Designing a nanobody against a bacterial DUF2023 domain-containing protein

The target is a bacterial DUF2023 domain-containing protein: MELFKNLIYEYKKGMRDLALYTCESDLVEEFIIILEKMKIQYLFINLPKNKSNLFFGNPFCLEIVRRFSNKELSKLSPYEDFILGIMLGYSRNEQYHRVLSRI

The starting nanobody, numbered sequentially rather than by an antibody scheme, is: QVQLQESGGGLVQAGDSLRLSCAASGRTVIPALMGWFRQAPGKEREFVAASATGSTIADSVKGRFTISRNNAKNTVYLQMNSLKPEDTAVYYCVAADLYRPEVSRSEEGFDYWGQGTQVTVSS

The predicted pose of the binder on its target:
Amino acid sequence: MELFKNLIYEYKKGMRDLALYTCESDLVEEFIIILEKMKIQYLFINLPKNKSNLFFGNPFCLEIVRRFSNKELSKLSPYEDFILGIMLGYSRNEQYHRVLSRI
Amino acid sequence: QVQLQESGGGLVQAGDSLRLSCAASGRTVIPALMGWFRQAPGKEREFVAASATGSTIADSVKGRFTISRNNAKNTVYLQMNSLKPEDTAVYYCVAADLYRPEVSRSEEGFDYWGQGTQVTVSS
């Protein structure tokens, strides 16, 4: 819960455009209730082994995620993976090296 | 590629109940929002109900209709009690991948539409 609320704080302060929170699928509703009360846009994706990825934040970032070729993030193309890493606010230099090693 | 399939419509008498079902298929993303619109003859489509974690019901059917979801089946249900002739309409199942709070009661808030199921309430 503390990590999730920190992601909301960062989004509200403009420190990130897109947040990703991974949780057990049977717990995702608890976090969605919070996002709905705060009127934050979101989508979520169920994954194998009772896991869900909950994305929330900027509507344009969410549309980009919705259009990804695969629901499992490990199976994204190198360019999709790069776009996601940049949107999530990961170290830019690490993302540059990562995509160049894969294309 | 997403298909919404409604079921449960039909002809009933005033005061009766019906339960509509709608199942989403052809997808792995869980719809953040599922719901129902209706269109009576000669009228525009109107919002009936939608369900995310909470439910939103149109004022005209409040107290008579309820909405629920089974996320394991990607299915939404509309329980319609105390039906009146003015409830006669084609009922459309709707769904959205994204929860868009500013438009969650309008057509812009929904990405997918079913073919509709006829509900006819005779006096």
């Amino acid at each position: 819960m503390e990590l999730f609320k920190n992601l909301i704080y960062e989004y509200k302060k403009g420190m990130r455009d897109l947040a990703l929170y991974t949780c057990e699928s049977d717990l995702v509703e608890e976090f969605i209730i919070i996002l709905e009360k705060m009127k934050i846009q979101y989508l979520f994706i169920n994954l194998p082994k009772n896991k869900s990825n909950l994305f929330f934040g900027n509507p344009f970032c969410l549309e980009i995620v919705r259009r990804f070729s695969n629901k499992e993030l490990s199976k994204l193309s190198p360019y999709e993976d790069f776009i996601l890493g940049i949107m999530l606010g990961y170290s830019r230099n690490e993302q540059y090296h990562r995509v160049l090693s894969r294309i | 590629q997403v298909q919404l399939q409604e079921s449960g419509g039909g002809l009933v008498q005033a005061g009766d109940s019906l339960r509509l079902s709608c199942a989403a298929s052809g997808r792995t993303v869980i719809p953040a929002l599922m719901g129902w619109f209706r269109q009576a003859p000669g009228k525009e489509r109107e919002f009936v109900a939608a369900s995310a974690t909470g439910s939103t019901i149109a004022d005209s059917v409040k107290g008579r209709f309820t909405i629920s979801r089974n996320n394991a089946k990607n299915t939404v249900y509309l329980q319609m009690n105390s039906l009146k002739p003015e409830d006669t309409a084609v009922y459309y199942c709707v769904a959205a991948d994204l929860y868009r709070p500013e438009v969650s009661r309008s057509e812009e808030g929904f990405d997918y539409w079913g073919q509709g199921t006829q509900v006819t309430v005779s006096s």

All structures and effects on binding described here are computed predictions, not laboratory measurements.

Is the Ala32Arg variant, altered in CDR1, a better binder than the starting nanobody?

Prediction: No, it is a poorer binder. The binder's Ala32 rests against target Tyr42, and with arginine there the nanobody cannot be placed reliably on the target. A long, charged side chain probably does not fit where a methyl group sits. The starting design remains the template, meaning the best design so far, on which each variant is built.

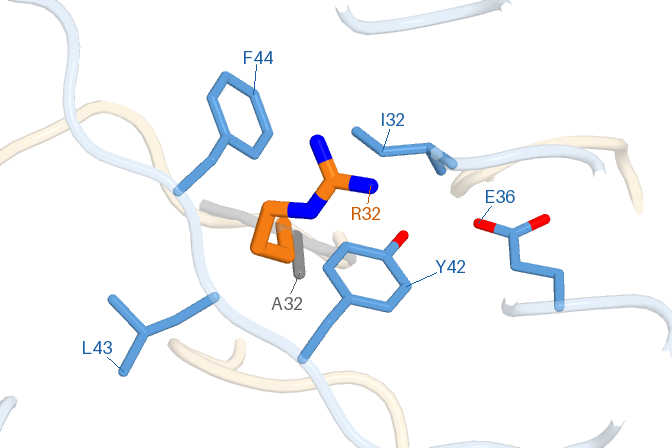
Ala32Arg laid onto the template's pose, with the old side chain in gray, the new one in orange and target residues, including Glu36, Tyr42 and Phe44, in blue. Here and below, any dashes link polar atoms that lie close in one sampled model; the discussion ignores those that don't recur across predictions.

Does Val29Ile, in CDR1, affect how the nanobody binds the target?

Prediction: It seems to, and modelled binding improves. Valine only grazes target Phe44 and Ile45, whereas isoleucine settles against target Ile45, Arg66 and Lys71. The extra carbon likely extends its reach to nonpolar surface, which the long stems of arginine and lysine can also supply. Ile29 joins the template.

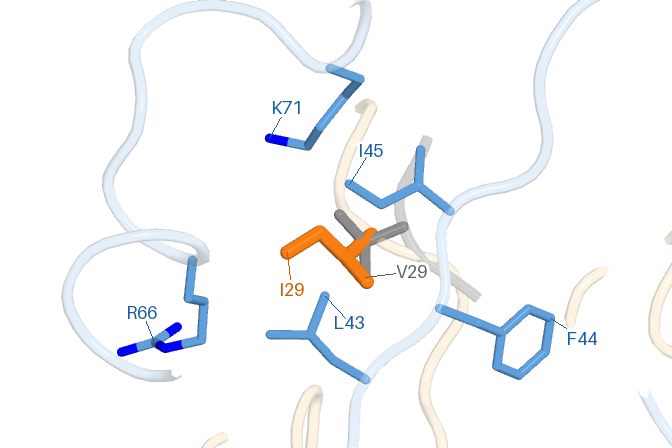
Val29Ile with target Phe44, Ile45, Arg66 and Lys71.

Does Leu98Phe, in CDR3, improve complementarity at the interface?

Prediction: No, computed binding worsens greatly. The binder's Leu98 nestles among target Leu43, Leu62 and Arg66, while the phenylalanine variant finds no dependable binding arrangement. This largely aliphatic patch may be too cramped for a broad, rigid ring. Leucine stays.

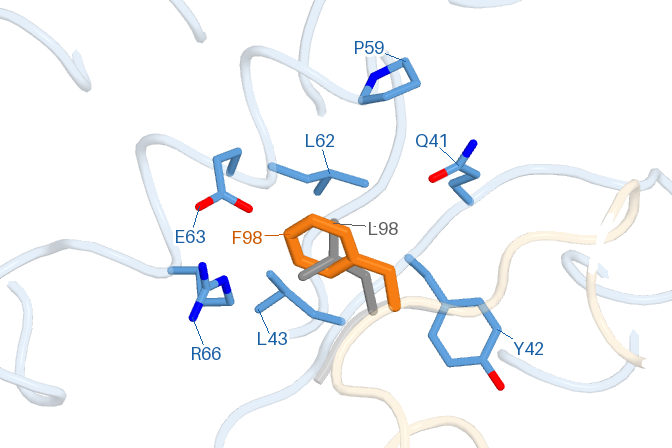
Leu98Phe among target residues including Leu43, Leu62 and Arg66.

If the binder carried Asp97Glu in CDR3, would its binding get stronger?

Prediction: No, it is expected to stay about the same. Either acid lies against target Arg66 and forms a salt bridge with it, so the pairing seems to tolerate an extra methylene. Elsewhere, binder Ile29 loses contact with target Lys71. With no net gain, the template keeps aspartate.

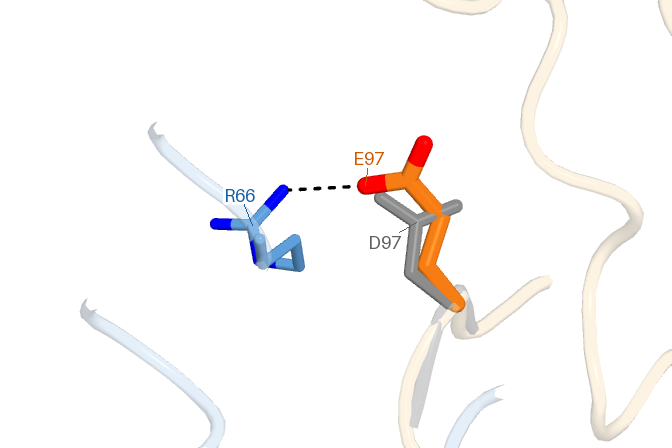
Asp97Glu beside target Arg66.

Relative to the template, is the Asp97Gly variant a tighter or a looser binder?

Prediction: Far looser, as modelled. Glycine has no side chain to take over the salt bridge to target Arg66, and the nanobody's placement becomes uncertain. Since glutamate is tolerated, the missing charge is a likely cause, though glycine may also make the loop too flexible. The substitution is dropped.

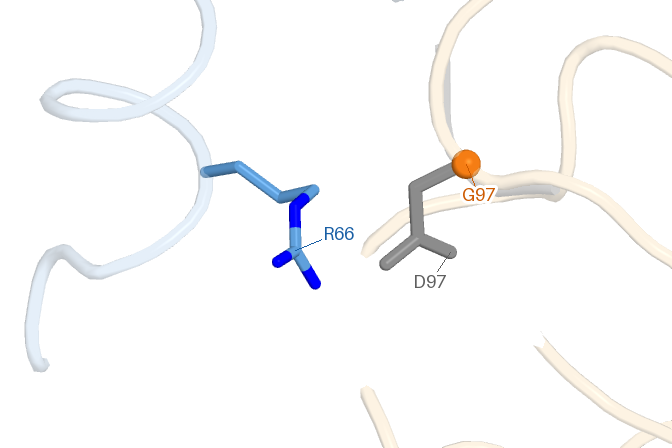
Asp97Gly beside target Arg66.

How would you rate Ile30Tyr, in CDR1: does it help, hurt or make no difference?

Prediction: It hurts computed binding. Isoleucine touches both Phe44 and Asn46 on a target strand, while tyrosine retains only Phe44. A branched aliphatic group may follow this surface better than a flat ring does, so a larger residue need not make more contact. Ile30 is retained.

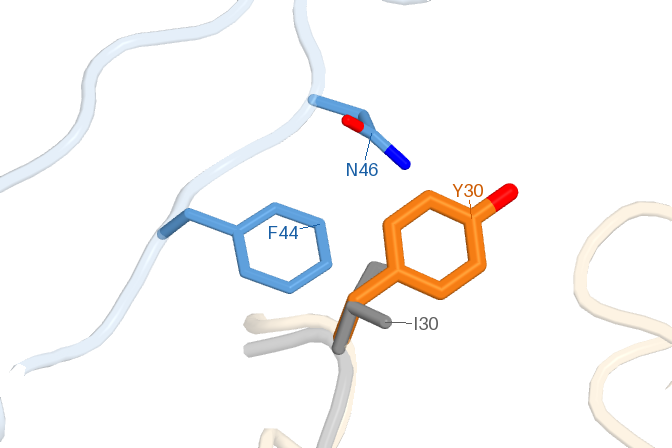
Ile30Tyr with target Phe44 and Asn46.

Is the Ala52Phe variant, altered in CDR2, a better binder than the template?

Prediction: No, it is expected to be a much poorer one. Alanine just brushes target Glu36 and Tyr42, and with phenylalanine no well-defined complex emerges. Light contact does not necessarily mean spare room, and the ring probably crowds the target or the binder's own loops. Alanine stays.

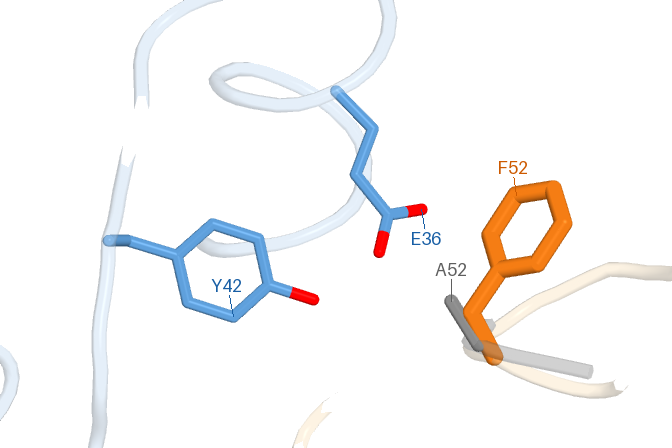
Ala52Phe with target Glu36 and Tyr42.

Does Asp97Tyr, in CDR3, affect how the nanobody binds?

Prediction: It seems to, and modelled binding weakens sharply. Tyrosine cannot reproduce aspartate's salt bridge to target Arg66, and the variant has no trustworthy position on the target. Aromatic rings can stack on arginine, but the glutamate, glycine and tyrosine results together suggest that negative charge is what matters here. Asp97 remains.

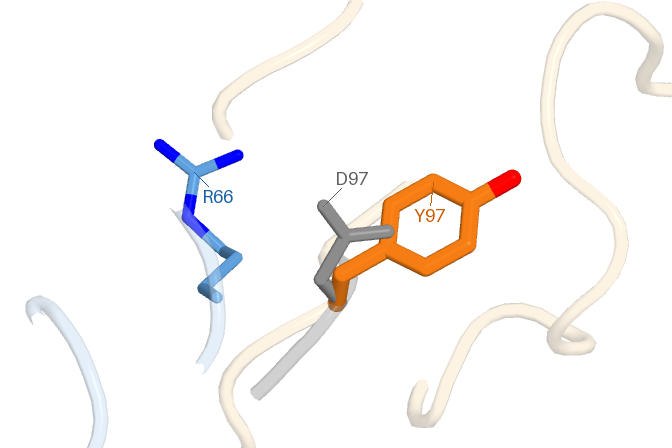
Asp97Tyr laid onto the template's pose, beside target Arg66.

Does Thr28Ser, in CDR1, improve the fit to the target?

Prediction: No, computed binding is essentially unchanged. Threonine makes only marginal contact with target Lys71 in this comparison. Serine sits more fully against that lysine, but binder Ile29 loses its own contact with it, so the changes may cancel. The template keeps threonine.

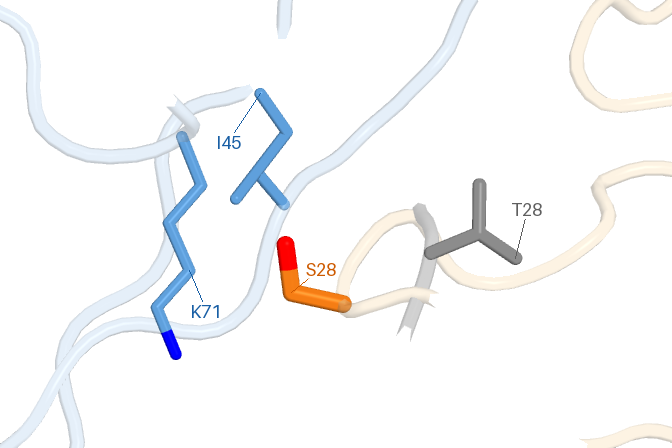
Thr28Ser with target Ile45 and Lys71, the template laid onto the variant's pose.

If the binder carried Tyr99Asn in CDR3, would it bind more strongly?

Prediction: No, binding is expected to weaken greatly instead. The binder's Tyr99 lies against target Glu36 and Tyr42, and its backbone hydrogen bonds to the backbone of Tyr42. With asparagine, the binding geometry is no longer clear. Asparagine could in principle make the same backbone bond, which suggests that the ring helps hold the loop in place. Tyrosine is kept.

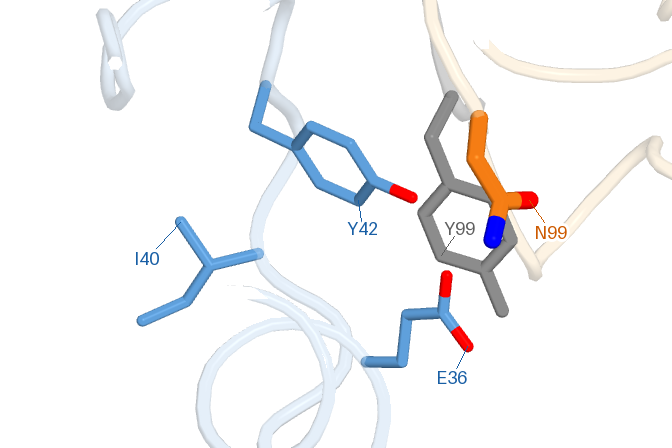
Tyr99Asn laid onto the template's pose, with target Glu36, Ile40 and Tyr42.

Is the Tyr99Gln variant a tighter or a looser binder than the template?

Prediction: Much looser, as computed. Glutamine reaches farther than asparagine, yet this variant also lacks a reliable placement. Apparently neither polar amide replaces the broad surface that tyrosine presents to target Glu36 and Tyr42. The template is unchanged.

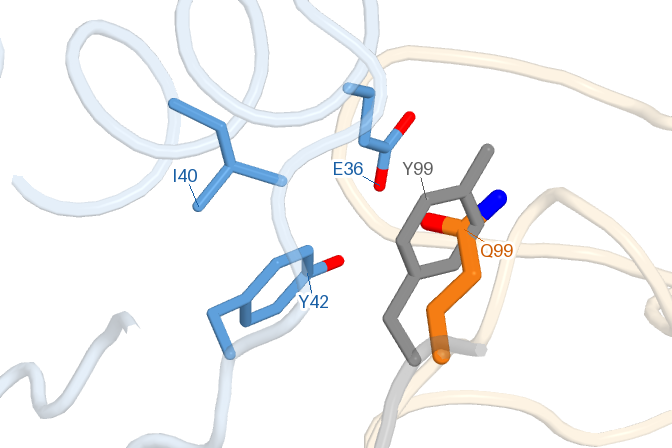
Tyr99Gln laid onto the template's pose, with target Glu36, Ile40 and Tyr42.

Is Pro101Gln, in CDR3, helpful, harmful or neutral?

Prediction: It does great harm to modelled binding. Proline leans on target Lys39 and Gln41, and the complex becomes poorly defined once glutamine replaces it. Because proline restricts the backbone, it may also hold the preceding binder residues in their binding shape. Pro101 stays.

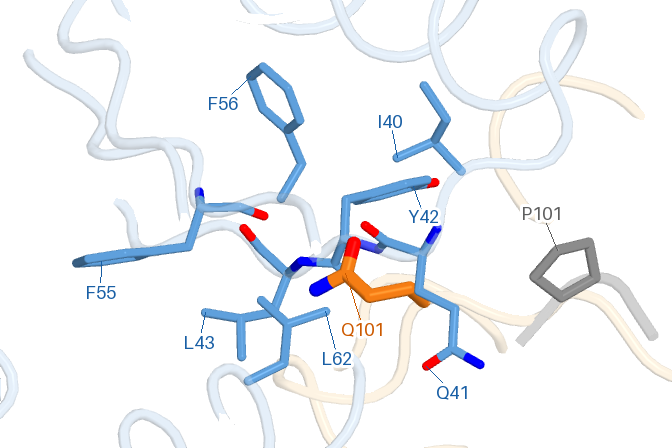
Pro101Gln with target residues including Ile40, Gln41 and Tyr42.

Does Thr53Val, in CDR2, make a better binder than the template?

Prediction: Yes, the variant is expected to bind better. Threonine sits against Glu29, Ile32, Ile33 and Glu36 of a target helix, hydrogen bonding to Glu36 through both its side chain and its backbone. Valine, with a methyl in place of the hydroxyl, keeps the backbone bond and contacts target Glu29, Ile32 and Phe44.

Target Glu36 meanwhile gains hydrogen bonds from the backbone of binder Gly54 and from the backbone and side chain of binder Ser55. Valine probably suits the nonpolar surroundings better, while its neighbours satisfy the acid. Val53 is carried forward.

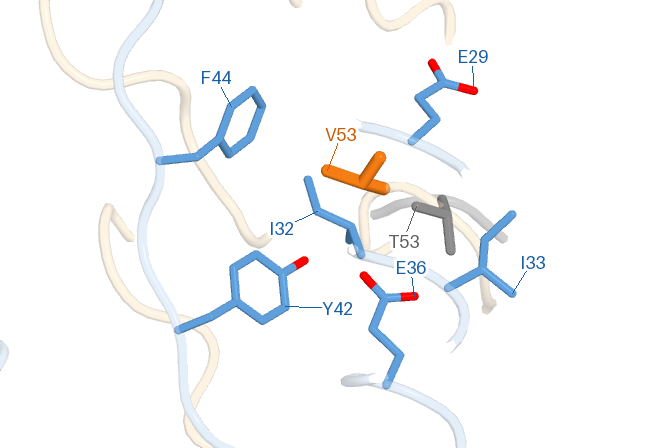
Thr53Val with target Glu29, Ile32, Ile33, Glu36 and Phe44.

Does Glu102Arg, in CDR3, have any effect on binding?

Prediction: It seems to, and computed binding weakens greatly. Neither residue touches the target consistently, so direct contacts do not explain the result. Farther away, binder Thr28 loses contact with target Lys71, and binder Asn71 loses a hydrogen bond to target Glu29. Reversing the charge might disturb the loop or its overall attraction to the target. Glutamate is retained.

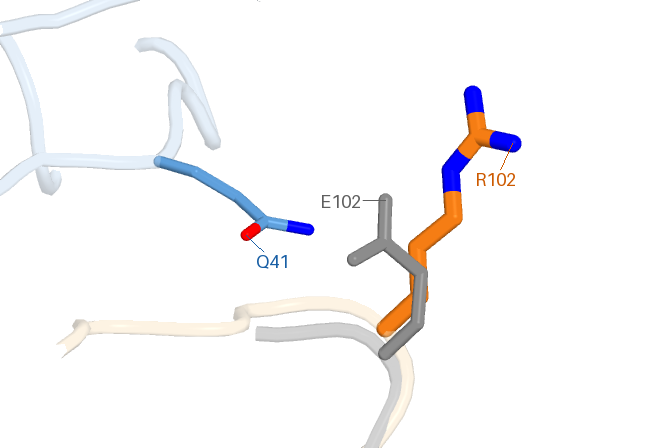
Glu102Arg with target Gln41.

Does Thr28Tyr, in CDR1, improve complementarity with the target?

Prediction: Yes, modelled binding improves. Threonine reaches only target Lys71, whereas tyrosine spans target Ile45, Asn70 and Lys71 and hydrogen bonds to the backbone of target Phe68. A long ring tipped with a hydroxyl seems to engage this loop in a way that threonine and serine cannot.

The gain comes despite other shifts: binder Arg27 approaches the like-charged target Arg66, binder Arg100 loses a salt bridge to target Glu63, and binder Pro101 parts from target Gln41. Tyr28 enters the template.

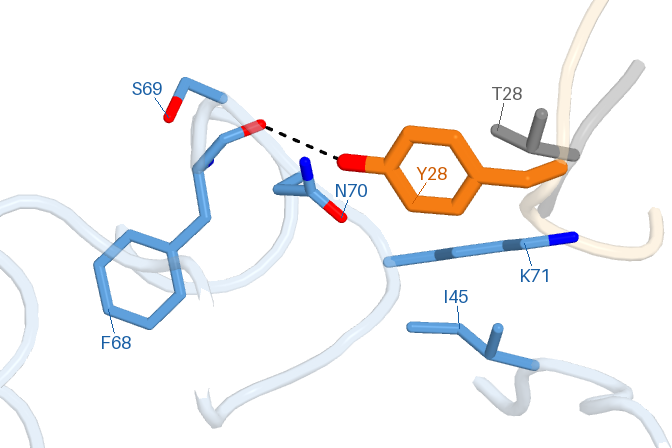
Thr28Tyr with target Ile45, Phe68, Asn70 and Lys71.

If the binder carried Asp111Thr in CDR3, would binding get stronger?

Prediction: No, it is expected to remain about the same. The binder's Asp111 touches target Arg66 and forms a salt bridge with it, while threonine makes no lasting contact. This bridge appears dispensable, perhaps because binder Asp97 already pairs with the same arginine. The template keeps Asp111.

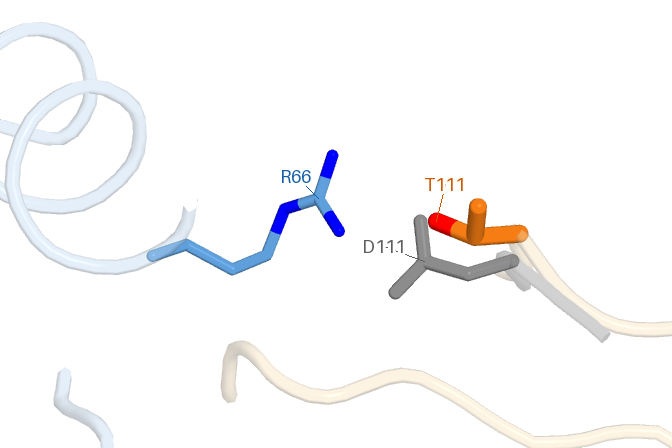
Asp111Thr beside target Arg66.

Compared with the template, does Gly54Phe in CDR2 give a tighter or a looser binder?

Prediction: Looser, as modelled. Phenylalanine preserves glycine's backbone hydrogen bond to target Glu36 and adds contact with target Ile33, Glu36 and Lys37. However, binder Val53 shifts from target Phe44 toward Ile33 and Glu36, binder Ser55 loses its hydrogen bonds to Glu36, and binder Arg100 nears the positive charge of target Arg66. The ring seems to cost its neighbours more than it contributes, and glycine stays.

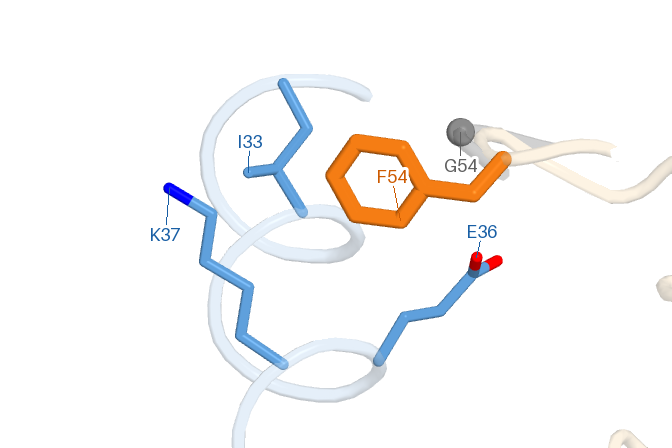
Gly54Phe with target Ile33, Glu36 and Lys37.

How would you rate Leu98Ile, in CDR3: does it help, hurt or make no difference?

Prediction: It helps computed binding. Both isomers contact target Leu43, Leu62 and Arg66, so their partners alone do not explain the gain. Elsewhere, binder Arg100 regains its salt bridge to target Glu63 while drawing close to target Arg66, and binder Asp111 loses its bridge to that arginine. Branching nearer the backbone may adjust the loop favorably without the bulk of phenylalanine. Ile98 is adopted.

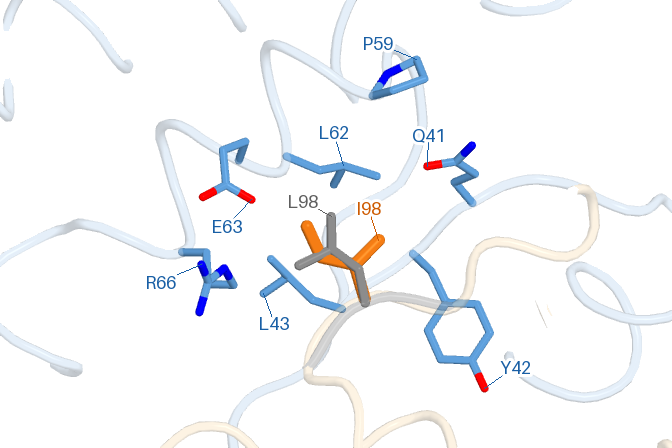
Leu98Ile among target residues including Leu43, Leu62, Glu63 and Arg66.

The best design overall combines Thr28Tyr, Val29Ile, Thr53Val and Leu98Ile. It is predicted to bind far better than the starting nanobody, and its interface is modelled with confidence.

Its sequence is: QVQLQESGGGLVQAGDSLRLSCAASGRYIIPALMGWFRQAPGKEREFVAASAVGSTIADSVKGRFTISRNNAKNTVYLQMNSLKPEDTAVYYCVAADIYRPEVSRSEEGFDYWGQGTQVTVSS

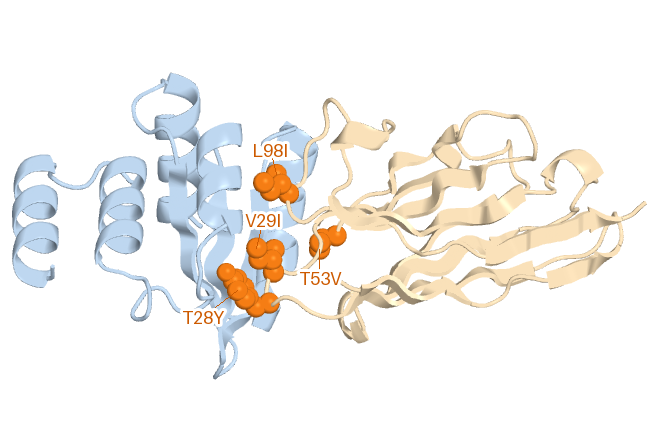
The whole final complex, with the target in pale blue, the binder in pale orange and the side chains that differ from the start as orange spheres.

Against this target, the predictions favor a binder that covers the strand from Tyr42 to Asn46 and the helices beside it. Binder Ile30 and Tyr99 pair their backbones with target Phe44 and Tyr42, respectively. In CDR3, the preferred side chains are an acid at 97 for target Arg66, a branched aliphatic group at 98 for target Leu43 and Leu62, with isoleucine the best of those tried, tyrosine at 99 and proline at 101.

In CDR1, the predictions favor extra reach at particular sites: tyrosine at 28 for the target loop from Phe68 to Lys71, and isoleucine at 29 for target Ile45, alongside the original isoleucine at 30. In CDR2, they favor a compact nonpolar valine at 53, with Gly54 and Ser55 left free to hydrogen bond to target Glu36.

They disfavor large replacements at binder positions 32, 52 and 54, aromatic rings at 30 and 98, amides at 99 and 101, loss of the acid at 97, and arginine at 102. The acid at 111 appears optional, so a salt bridge in a modelled complex is best judged by what happens to predicted binding when it is removed.